Scientist: The target is a SAV-6107-like HEPN domain-containing protein from Actinomycetes, with the sequence MSATAVLDLLDRSRESLIDARHETTVDRRYQIAHLAALRAGAAVLAARSRPSARVRGMVTVWDLVPALAPELAEWSAVFARCASRRGRVSAREADDLLRDAERFLELVAHSLTR

The starting antibody Fv, numbered sequentially along each chain, is VH: QVQLTESGPGLVAPSQSLSITCTVSGFSLTSYSVHWVRQPPGKGLEWLVVIWGIGLTDYNSALKSRLSISKDNSKSQVFLKMNSLQTDDTAMYYCARGYVMDYWGQGTTLTVSS VL: DIELTQSPATLSVTPGDSVSLSCRASQSVSSRLHWYQQKSHESPRLLIKYADELESGIPSRFSGSGSGTDFTLSINSVETEDFGMYFCQQASRYPDTFGGGTKLEIK

Folding the sequences together gives this model.
């Protein structure tokens, strides 16, 4: 809820993107890029959701973003696919996710600072 | 039911500007991105630009100097402007919804001829 | 830009035949490859997203496969309503690009 918590999550998302850019292990780059997107999504939750009962296993960040930020809803589908990804990840897949996470953070920052 | 409908001038002289409108229904422009894609007669499709729900844009860099996109969320309208038209800009112009372009309008024909 | 090369340019078949259409990317697009159908005088219609995910409302005779640079759209038992153009599209790198298309026509 606090502005400090929102800014912290955005900063941590930004840090994750930097870490992912420098990560040479493909699987780790993919995981860190997804974490960056999750942190940006969590900032949306922190900014727009009310404190409530803890969310358990059947509800993710990507389940909650569409209702709280309809302008970002189509991106929830993009990242939900990544969470369900199984098997080995190619370098191109990791790079594509990193690009998507970077754009998503820009969109989130724009949405929350208006 | 999701629907997109393009409208434009039909015939325009070289060096003039194009203004075409995509009117949407069945979804909110604040919740979905809209793309513009064109198709010259008897040829393939060329992606032009996207406007995201929040209003940020990404352009085909080859055309960016001549293109601008905007929207009016309250009127459910997306606007494409293209300057300095040439005869090879003659094409069918489509708008399409969403990250994966799941719904398309019927298209509007632009002919650039003296 | 990533170039998509579709083959064959034209495919003449009889209803009931099974066919495969090829799309090859000039560099890897991972699974960010979508397939569209465009019938005469109509706009494109999304068939397959992310190489192999059938879009809601599309008949199950359509399927997609591939990853990286080589992709295939398959139609099991072509119906008369399937004749038209088929385009692939990559969404891995801007600008999004489309293949030149394969025309599926009646023999």
């Amino acid at each position: 809820m606090s502005a400090t918590a929102v800014l912290d999550l955005l900063d941590r998302s930004r840090e994750s993107l930097i870490d992912a850019r420098h990560e040479t292990t493909v699987d780790r780059r993919y995981q860190i890029a997804h974490l960056a997107a999750l942190r940006a999504g969590a900032a949306v939750l922190a900014a727009r959701s009310r404190p409530s009962a803890r969310v358990r296993g059947m509800v993710t960040v990507w389940d909650l973003v569409p209702a709280l930020a309809p302008e970002l809803a189509e991106w929830s589908a993009v990242f939900a696919r990544c969470a369900s990804r199984r098997g080995r990840v190619s370098a191109r897949e990791a790079d594509d996710l990193l690009r998507d996470a970077e754009r998503f953070l820009e969109l989130v920052a724009h949405s929350l600072t208006r | 039911q999701v629907q997109l409908t393009e409208s434009g001038p039909g015939l325009v002289a070289p060096s003039q500007s194009l203004s075409i409108t995509c009117t949407v229904s069945g979804f909110s422009l604040t919740s979905y991105s809209v793309h513009w894609v064109r198709q010259p007669p008897g040829k393939g499709l060329e992606w032009l630009v996207v406007i995201w729900g929040i209003g940020l844009t990404d352009y085909n860099s080859a055309l960016k100097s001549r293109l601008s996109i905007s929207k009016d969320n309250s009127k459910s309208q997306v606007f494409l402007k293209m300057n300095s038209l040439q005869t090879d800009d003659t094409a069918m112009y489509y708008c399409a919804r969403g990250y994966v372009m799941d719904y398309w309008g019927q298209g509007t024909t632009l002919t650039v001829s003296s | 830009d990533i170039e998509l090369t579709q083959s064959p340019a034209t495919l003449s078949v009889t209803p009931g035949d099974s066919v495969s259409l090829s799309c090859r990317a000039s560099q890897s697009v991972s699974s960010r490859l979508h397939w569209y159908q465009q019938k005469s005088h109509e706009s494109p219609r999304l068939l397959i997203k992310y190489a192999d995910e059938l879009e809601s409302g599309i008949p199950s005779r359509f399927s997609g496969s591939g990853s990286g640079t080589d992709f295939t759209l398959s139609i099991n038992s072509v119906e008369t309503e399937d004749f038209g153009m088929y385009f692939c599209q990559q969404a891995s790198r801007y600008p999004d690009t489309f293949g030149g298309g394969t025309k599926l026509e009646i023999k």

Colleague: Every structure and effect on binding here is a computed prediction, not a measurement.

Scientist: Heavy Leu56 rests on target Leu107 and His110, and light Arg93 lies against target Arg92. How does predicted affinity change with heavy L56H plus light R93N?

Colleague: It falls sharply. The variant has no reliable pose, so I can't tell which mutation is responsible. The starting design remains the reference.

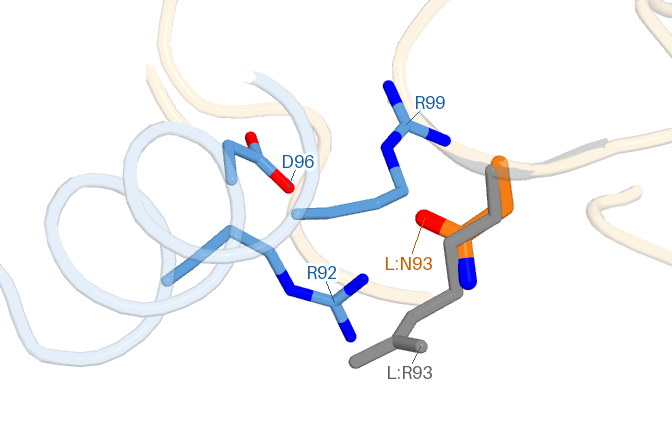
Light R93N near target Arg92, Asp96 and Arg99, overlaid on the earlier pose, with the old side chain gray, the new orange and the target blue. Here and below, any dashes link polar atoms that lie close in one sampled model; the text counts only contacts that most of the models share.

Scientist: Light Arg32 touches target Asp96 and forms a salt bridge with Asp100. Is binding impaired by R32Y?

Colleague: Yes, severely, in the prediction. No dependable pose emerges, probably because tyrosine cannot supply the positive charge that suits those aspartates.

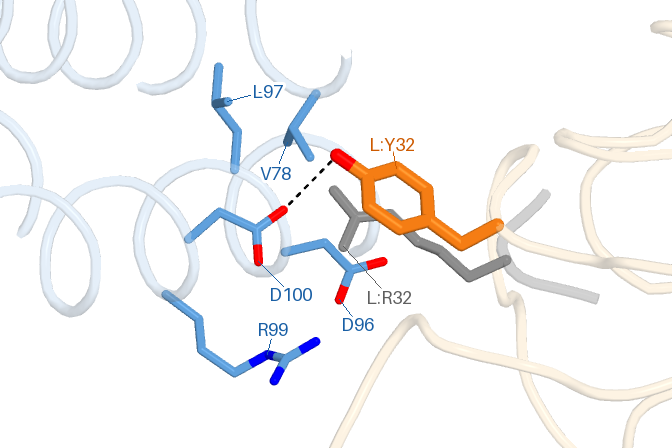
Light R32Y near target Asp96 and Asp100.

Scientist: Estimate the effect of heavy L56F with light S28E. Leu56 contacts target Leu107 and His110, while Ser28 meets target Arg92 through packing and a backbone hydrogen bond.

Colleague: The pair likely maintains binding. Phe56 also reaches target Arg103 and Glu106, and Glu28 adds a hydrogen bond to target Ser90. However, heavy Trp52 loses contact with target Glu74, and heavy Tyr99 its bond to target Asp100. Gains and losses may cancel, and the reference stays.

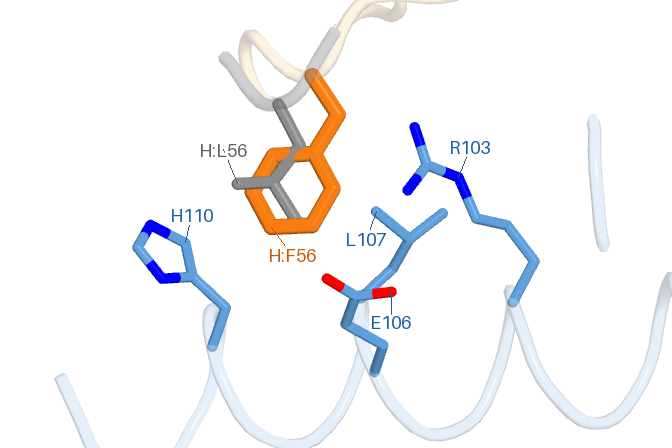
Heavy L56F near target Arg103, Glu106, Leu107 and His110.

Scientist: Light Ser30 and Ser92 both hydrogen-bond to target Asp96, with Ser30 also touching Arg92 and Glu93, and Ser92 bonding to Arg99. Do S30Y and S92V together make the binder stick better?

Colleague: No, predicted binding is much worse, with no convincing pose. Losing both small hydroxyl side chains around that aspartate is a plausible cause.

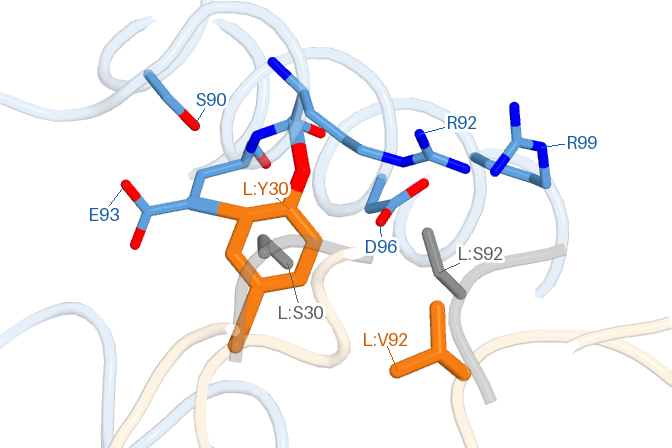
Light S30Y and S92V near target Arg92, Glu93, Asp96 and Arg99.

Scientist: Heavy Ser31 touches target Pro70, and heavy Ser33 hydrogen-bonds twice to target Glu74. Will the target be held less tightly after S31L plus S33T?

Colleague: Yes, far less tightly, by prediction. The pose is uncertain. Threonine keeps a hydroxyl, so added bulk at either position may be the trouble.

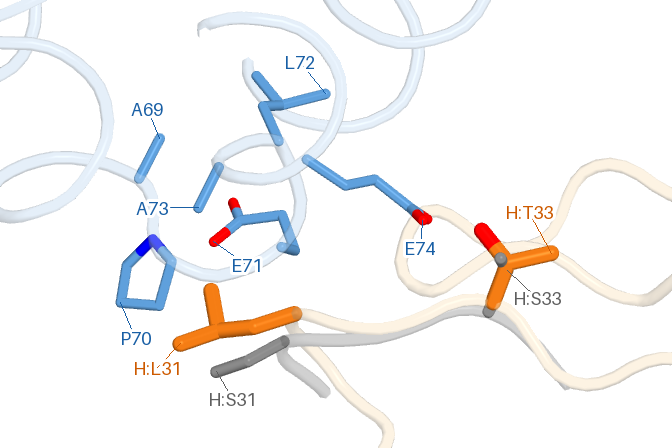
Heavy S31L and S33T near target Pro70 and Glu74, overlaid on the earlier pose.

Scientist: Heavy Asp58 forms a salt bridge with target Arg103. Would I regret ordering D58N?

Colleague: Probably; predicted binding gets worse, and the pose is unreliable. Asparagine is similar in shape but neutral, which suggests the charge matters.

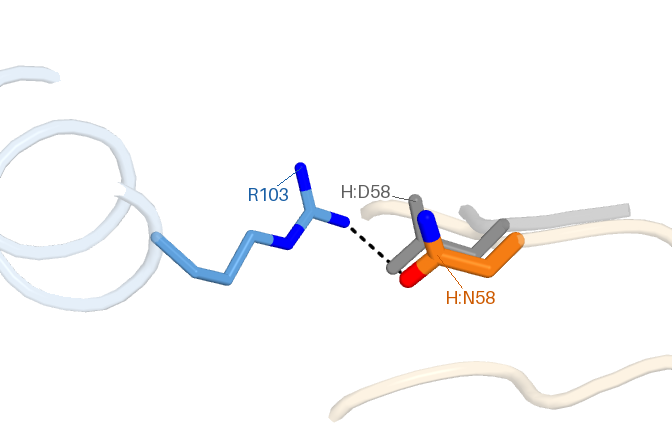
Heavy D58N near target Arg103.

Scientist: Heavy Ser31 sits against target Pro70, and light Tyr50 against target Arg81. What do heavy S31N and light Y50R do to predicted affinity?

Colleague: It drops steeply, leaving no trustworthy pose. Arg50 might repel target Arg81, but the heavy mutation could also contribute.

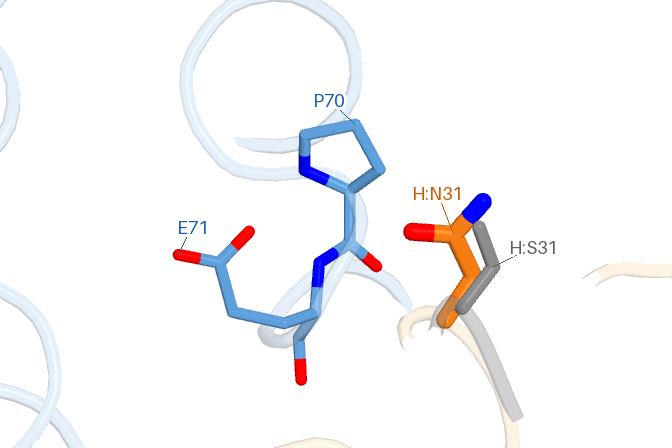
Heavy S31N near target Pro70 and Glu71, overlaid on the earlier pose.

Scientist: Heavy Ile54 contacts target Glu71, His110, Ser111 and Arg114. Does I54V impair binding?

Colleague: Not at all; predicted binding is greatly enhanced. Val54 trades Ser111 and Arg114 for Leu72 and Leu107, and gains a backbone hydrogen bond to His110, though heavy Ser31 leaves target Pro70. One carbon fewer seems to let the loop settle against the leucines. This becomes the reference.

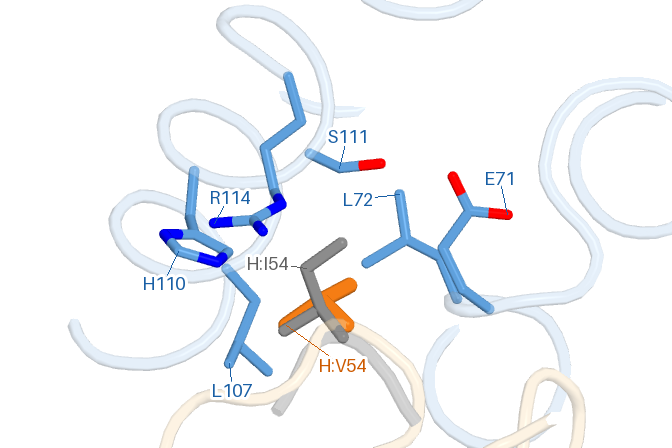
Heavy I54V among target Glu71, Leu72, Leu107, His110, Ser111 and Arg114.

Scientist: Light Ser28 touches target Arg92. Light Arg32 lies by target Asp96 and Arg99 and pairs with Asp100. What's your estimate for S28Y with R32G?

Colleague: They likely impair binding badly, and no clear pose results. Glycine cannot form the salt bridge, echoing R32Y, although Tyr28 may share the blame.

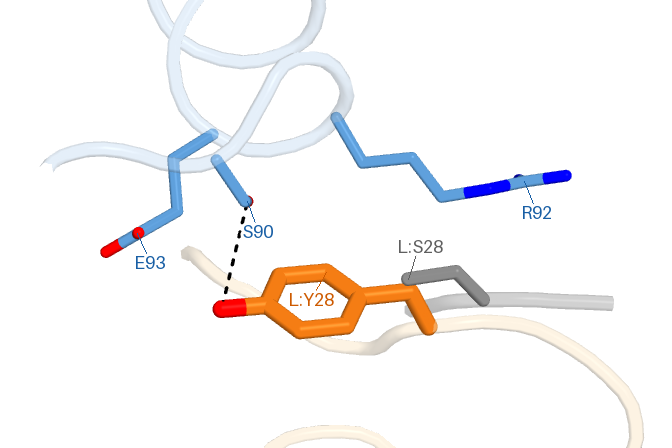
Light S28Y near target Ser90, Arg92 and Glu93.

Scientist: Heavy Thr30 makes a backbone-to-backbone hydrogen bond with target Glu71, and heavy Tyr32 only grazes target Glu74. Does the binder stick better with T30I and Y32K?

Colleague: Yes, predicted binding improves. Ile30 packs against Glu71 in place of the bond, and Lys32 meets Glu74, which heavy Trp52 releases. Heavy Ser31 regains target Pro70. Closer packing and a positive charge near the glutamates may both help, and the pair joins the reference.

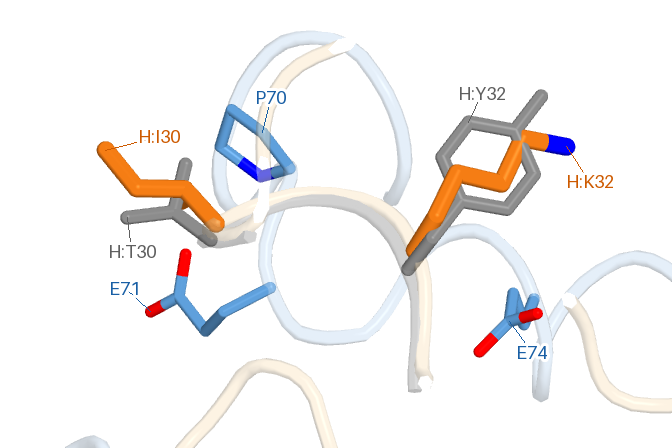
Heavy T30I and Y32K near target Pro70, Glu71 and Glu74.

Scientist: Light Glu53 forms a salt bridge with target Arg81, and light Ser92 bonds to target Asp96. Is the target bound less tightly after E53L plus S92W?

Colleague: Yes, the predicted grip is much looser. Leu53 makes no lasting contact, and Trp92 exchanges Asp96 for Arg99. Light Ser31 picks up a bond to target Asp96, but heavy Val54 and Thr57 lose their backbone bonds to target His110 and Arg103. The missing salt bridge and the bulky ring are both suspects.

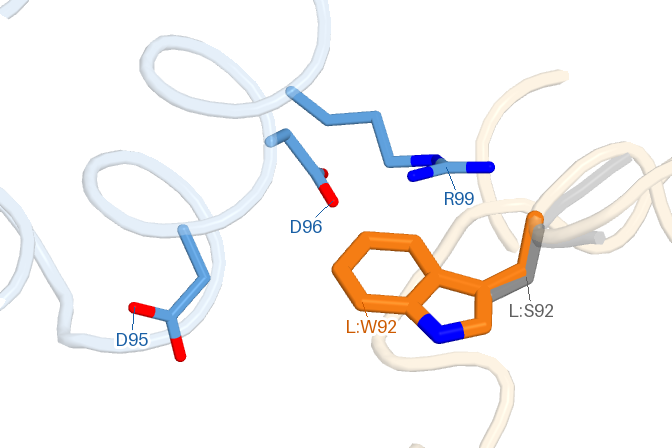
Light S92W near target Asp95, Asp96 and Arg99, with the old binder overlaid on the new pose.

Scientist: Light Ser28 meets target Arg92, while light Ser30 touches target Glu93 and bonds to Asp96. Are S28D and S30Q an order I'd regret?

Colleague: Probably; modelled binding worsens. Asp28 keeps Arg92 and adds a bond to target Ser90, as Glu28 does. Gln30 keeps Glu93 but loses the Asp96 bond, making it the likelier cause.

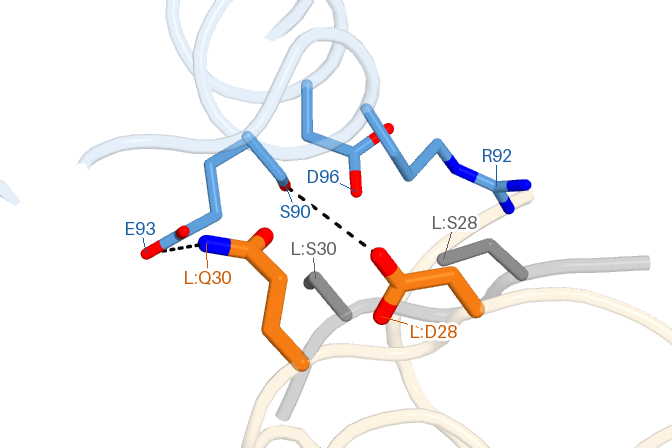
Light S28D and S30Q near target Ser90, Arg92, Glu93 and Asp96.

Scientist: Light Arg32 pairs with target Asp100, and light Glu53 with target Arg81. Describe the predicted affinity after R32F and E53H.

Colleague: It falls a long way, and the pose is unresolved. Removing the charged partners of two salt bridges probably explains it.

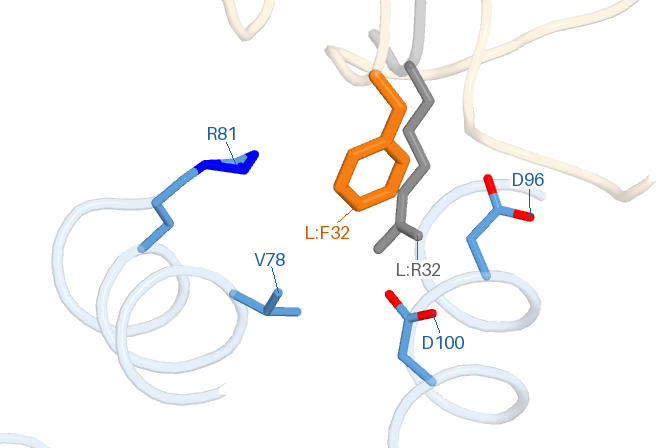
Light R32F near target Val78, Arg81, Asp96 and Asp100.

Scientist: Heavy Trp52 lies against target Trp75 and Leu107. Is binding impaired by W52Q?

Colleague: Yes, the predicted loss is large. Gln52 still touches both and even hydrogen-bonds to Trp75, but a slim polar side chain presumably covers this hydrophobic patch less well than a broad ring.

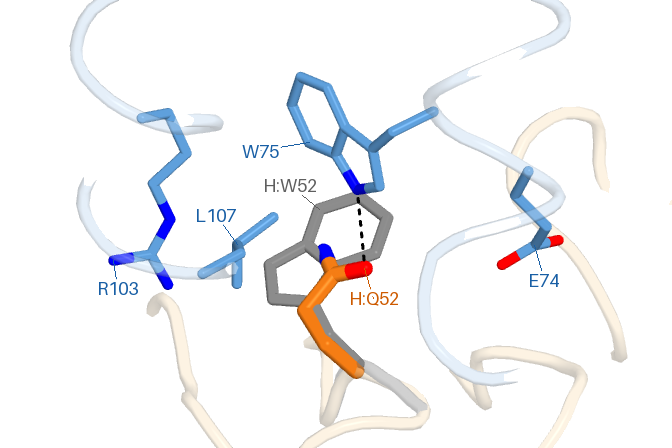
Heavy W52Q near target Glu74, Trp75, Arg103 and Leu107.

Scientist: Light Arg93 is close to target Arg92 and touches Arg99, while light Asp96 has no consistent target contact. Estimate how R93L with D96R affects binding.

Colleague: The pair likely improves it. Leu93 packs against both arginines, plausibly relieving charge repulsion. Light Arg96 makes no consistent contact either, though an indirect effect is possible. Heavy Trp52 also takes target Glu74 back from heavy Lys32. Both mutations enter the reference.

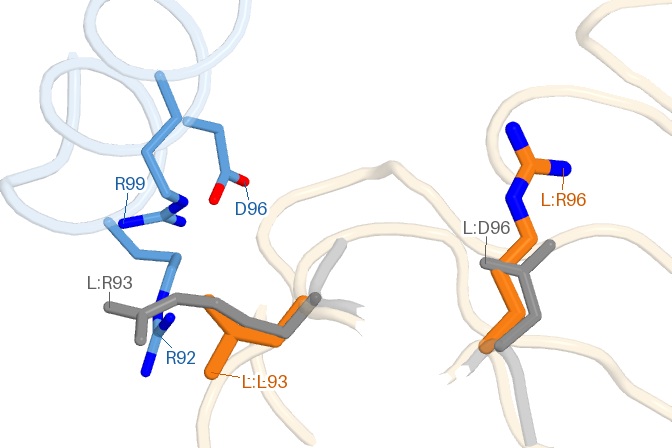
Light R93L and D96R near target Arg92, Asp96 and Arg99.

Scientist: Heavy Ser33 bonds to target Glu74 through backbone and side chain. Does S33L make the binder stick better?

Colleague: No, predicted binding is far worse. Only the backbone bond survives. Heavy Val54 also loses target Leu72, and heavy Tyr99 its bond to target Asp100. Leucine lacks the hydroxyl, and its bulk may displace neighbors.

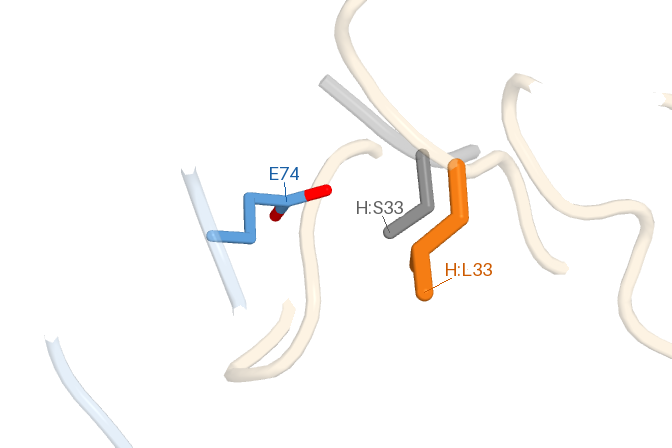
Heavy S33L beside target Glu74.

Scientist: Heavy Leu56 still rests on target Leu107 and His110. Will L56N loosen the hold?

Colleague: Yes, the computed hold is weaker. Asn56 touches the same residues, but heavy Val54 and Thr57 lose their backbone bonds to the target. A nonpolar side chain seems to seat this loop better, consistent with the tolerated Phe56 variant.

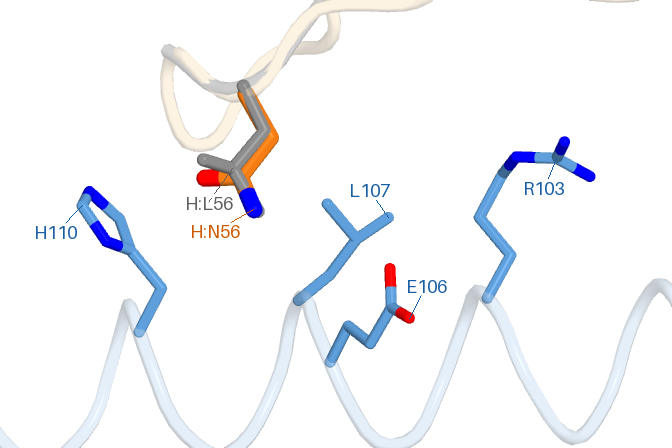
Heavy L56N near target Arg103, Glu106, Leu107 and His110.

Scientist: Heavy Gly98 just brushes target Glu74, and light Gln27 hydrogen-bonds to target Arg92. Would I regret heavy G98M with light Q27I?

Colleague: Probably; predicted binding declines. Met98 gains nothing, and Ile27 hardly reaches Arg92. Heavy Ile30 loses target Glu71, and heavy Tyr99 its bond to target Asp100. Either the lost glutamine bond or crowding beside Tyr99 could be responsible.

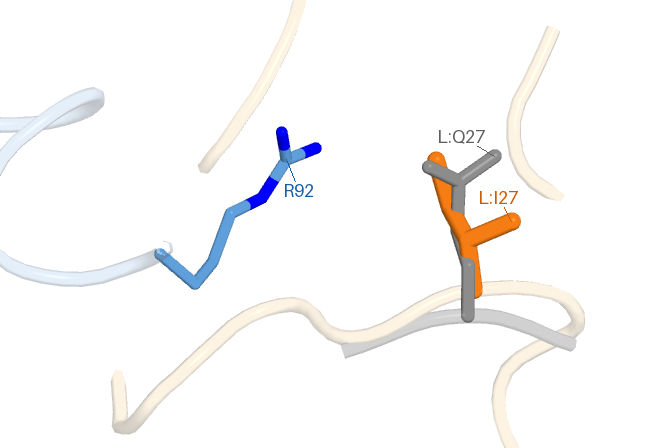
Light Q27I beside target Arg92.

Scientist: Which design is best overall?

Colleague: The one with heavy T30I, Y32K and I54V and light R93L and D96R, predicted to bind far better than the start: VH: QVQLTESGPGLVAPSQSLSITCTVSGFSLISKSVHWVRQPPGKGLEWLVVIWGVGLTDYNSALKSRLSISKDNSKSQVFLKMNSLQTDDTAMYYCARGYVMDYWGQGTTLTVSS VL: DIELTQSPATLSVTPGDSVSLSCRASQSVSSRLHWYQQKSHESPRLLIKYADELESGIPSRFSGSGSGTDFTLSINSVETEDFGMYFCQQASLYPRTFGGGTKLEIK

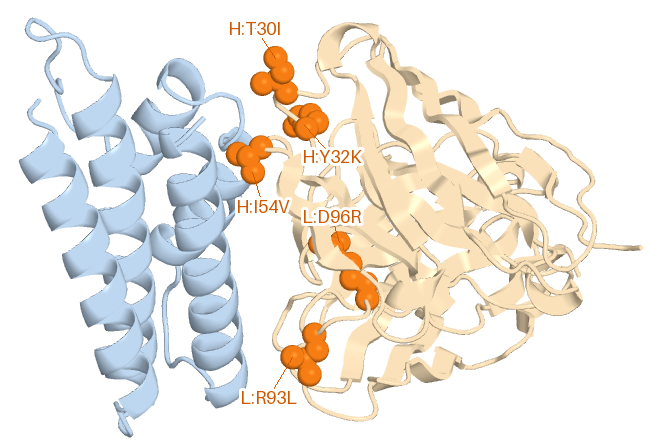
The final complex, with the target pale blue, the binder pale orange and the changed side chains as orange spheres.

Scientist: What does this target want from a binder?

Colleague: The predictions favor well-fitted nonpolar side chains over target Leu72, Trp75, Leu107 and His110: heavy Trp52, a compact Val54, and leucine or perhaps phenylalanine at 56. Heavy Tyr99 sits alongside, on target Trp75 and Val78.

Around that patch, they favor complementary charges: light Arg32 for target Asp96 and Asp100, heavy Asp58 for target Arg103, and probably light Glu53 for target Arg81. Serine suits heavy 33, facing target Glu74, and apparently light 30 and 92, facing target Asp96. With evidence only from paired mutations, they also favor heavy Ile30 and Lys32 near target Glu71 and Glu74, and light Leu93 between target Arg92 and Arg99, accompanied by light Arg96.

They argue against removing salt bridges, enlarging those serines, or putting polar side chains on the hydrophobic patch, even when one adds a hydrogen bond.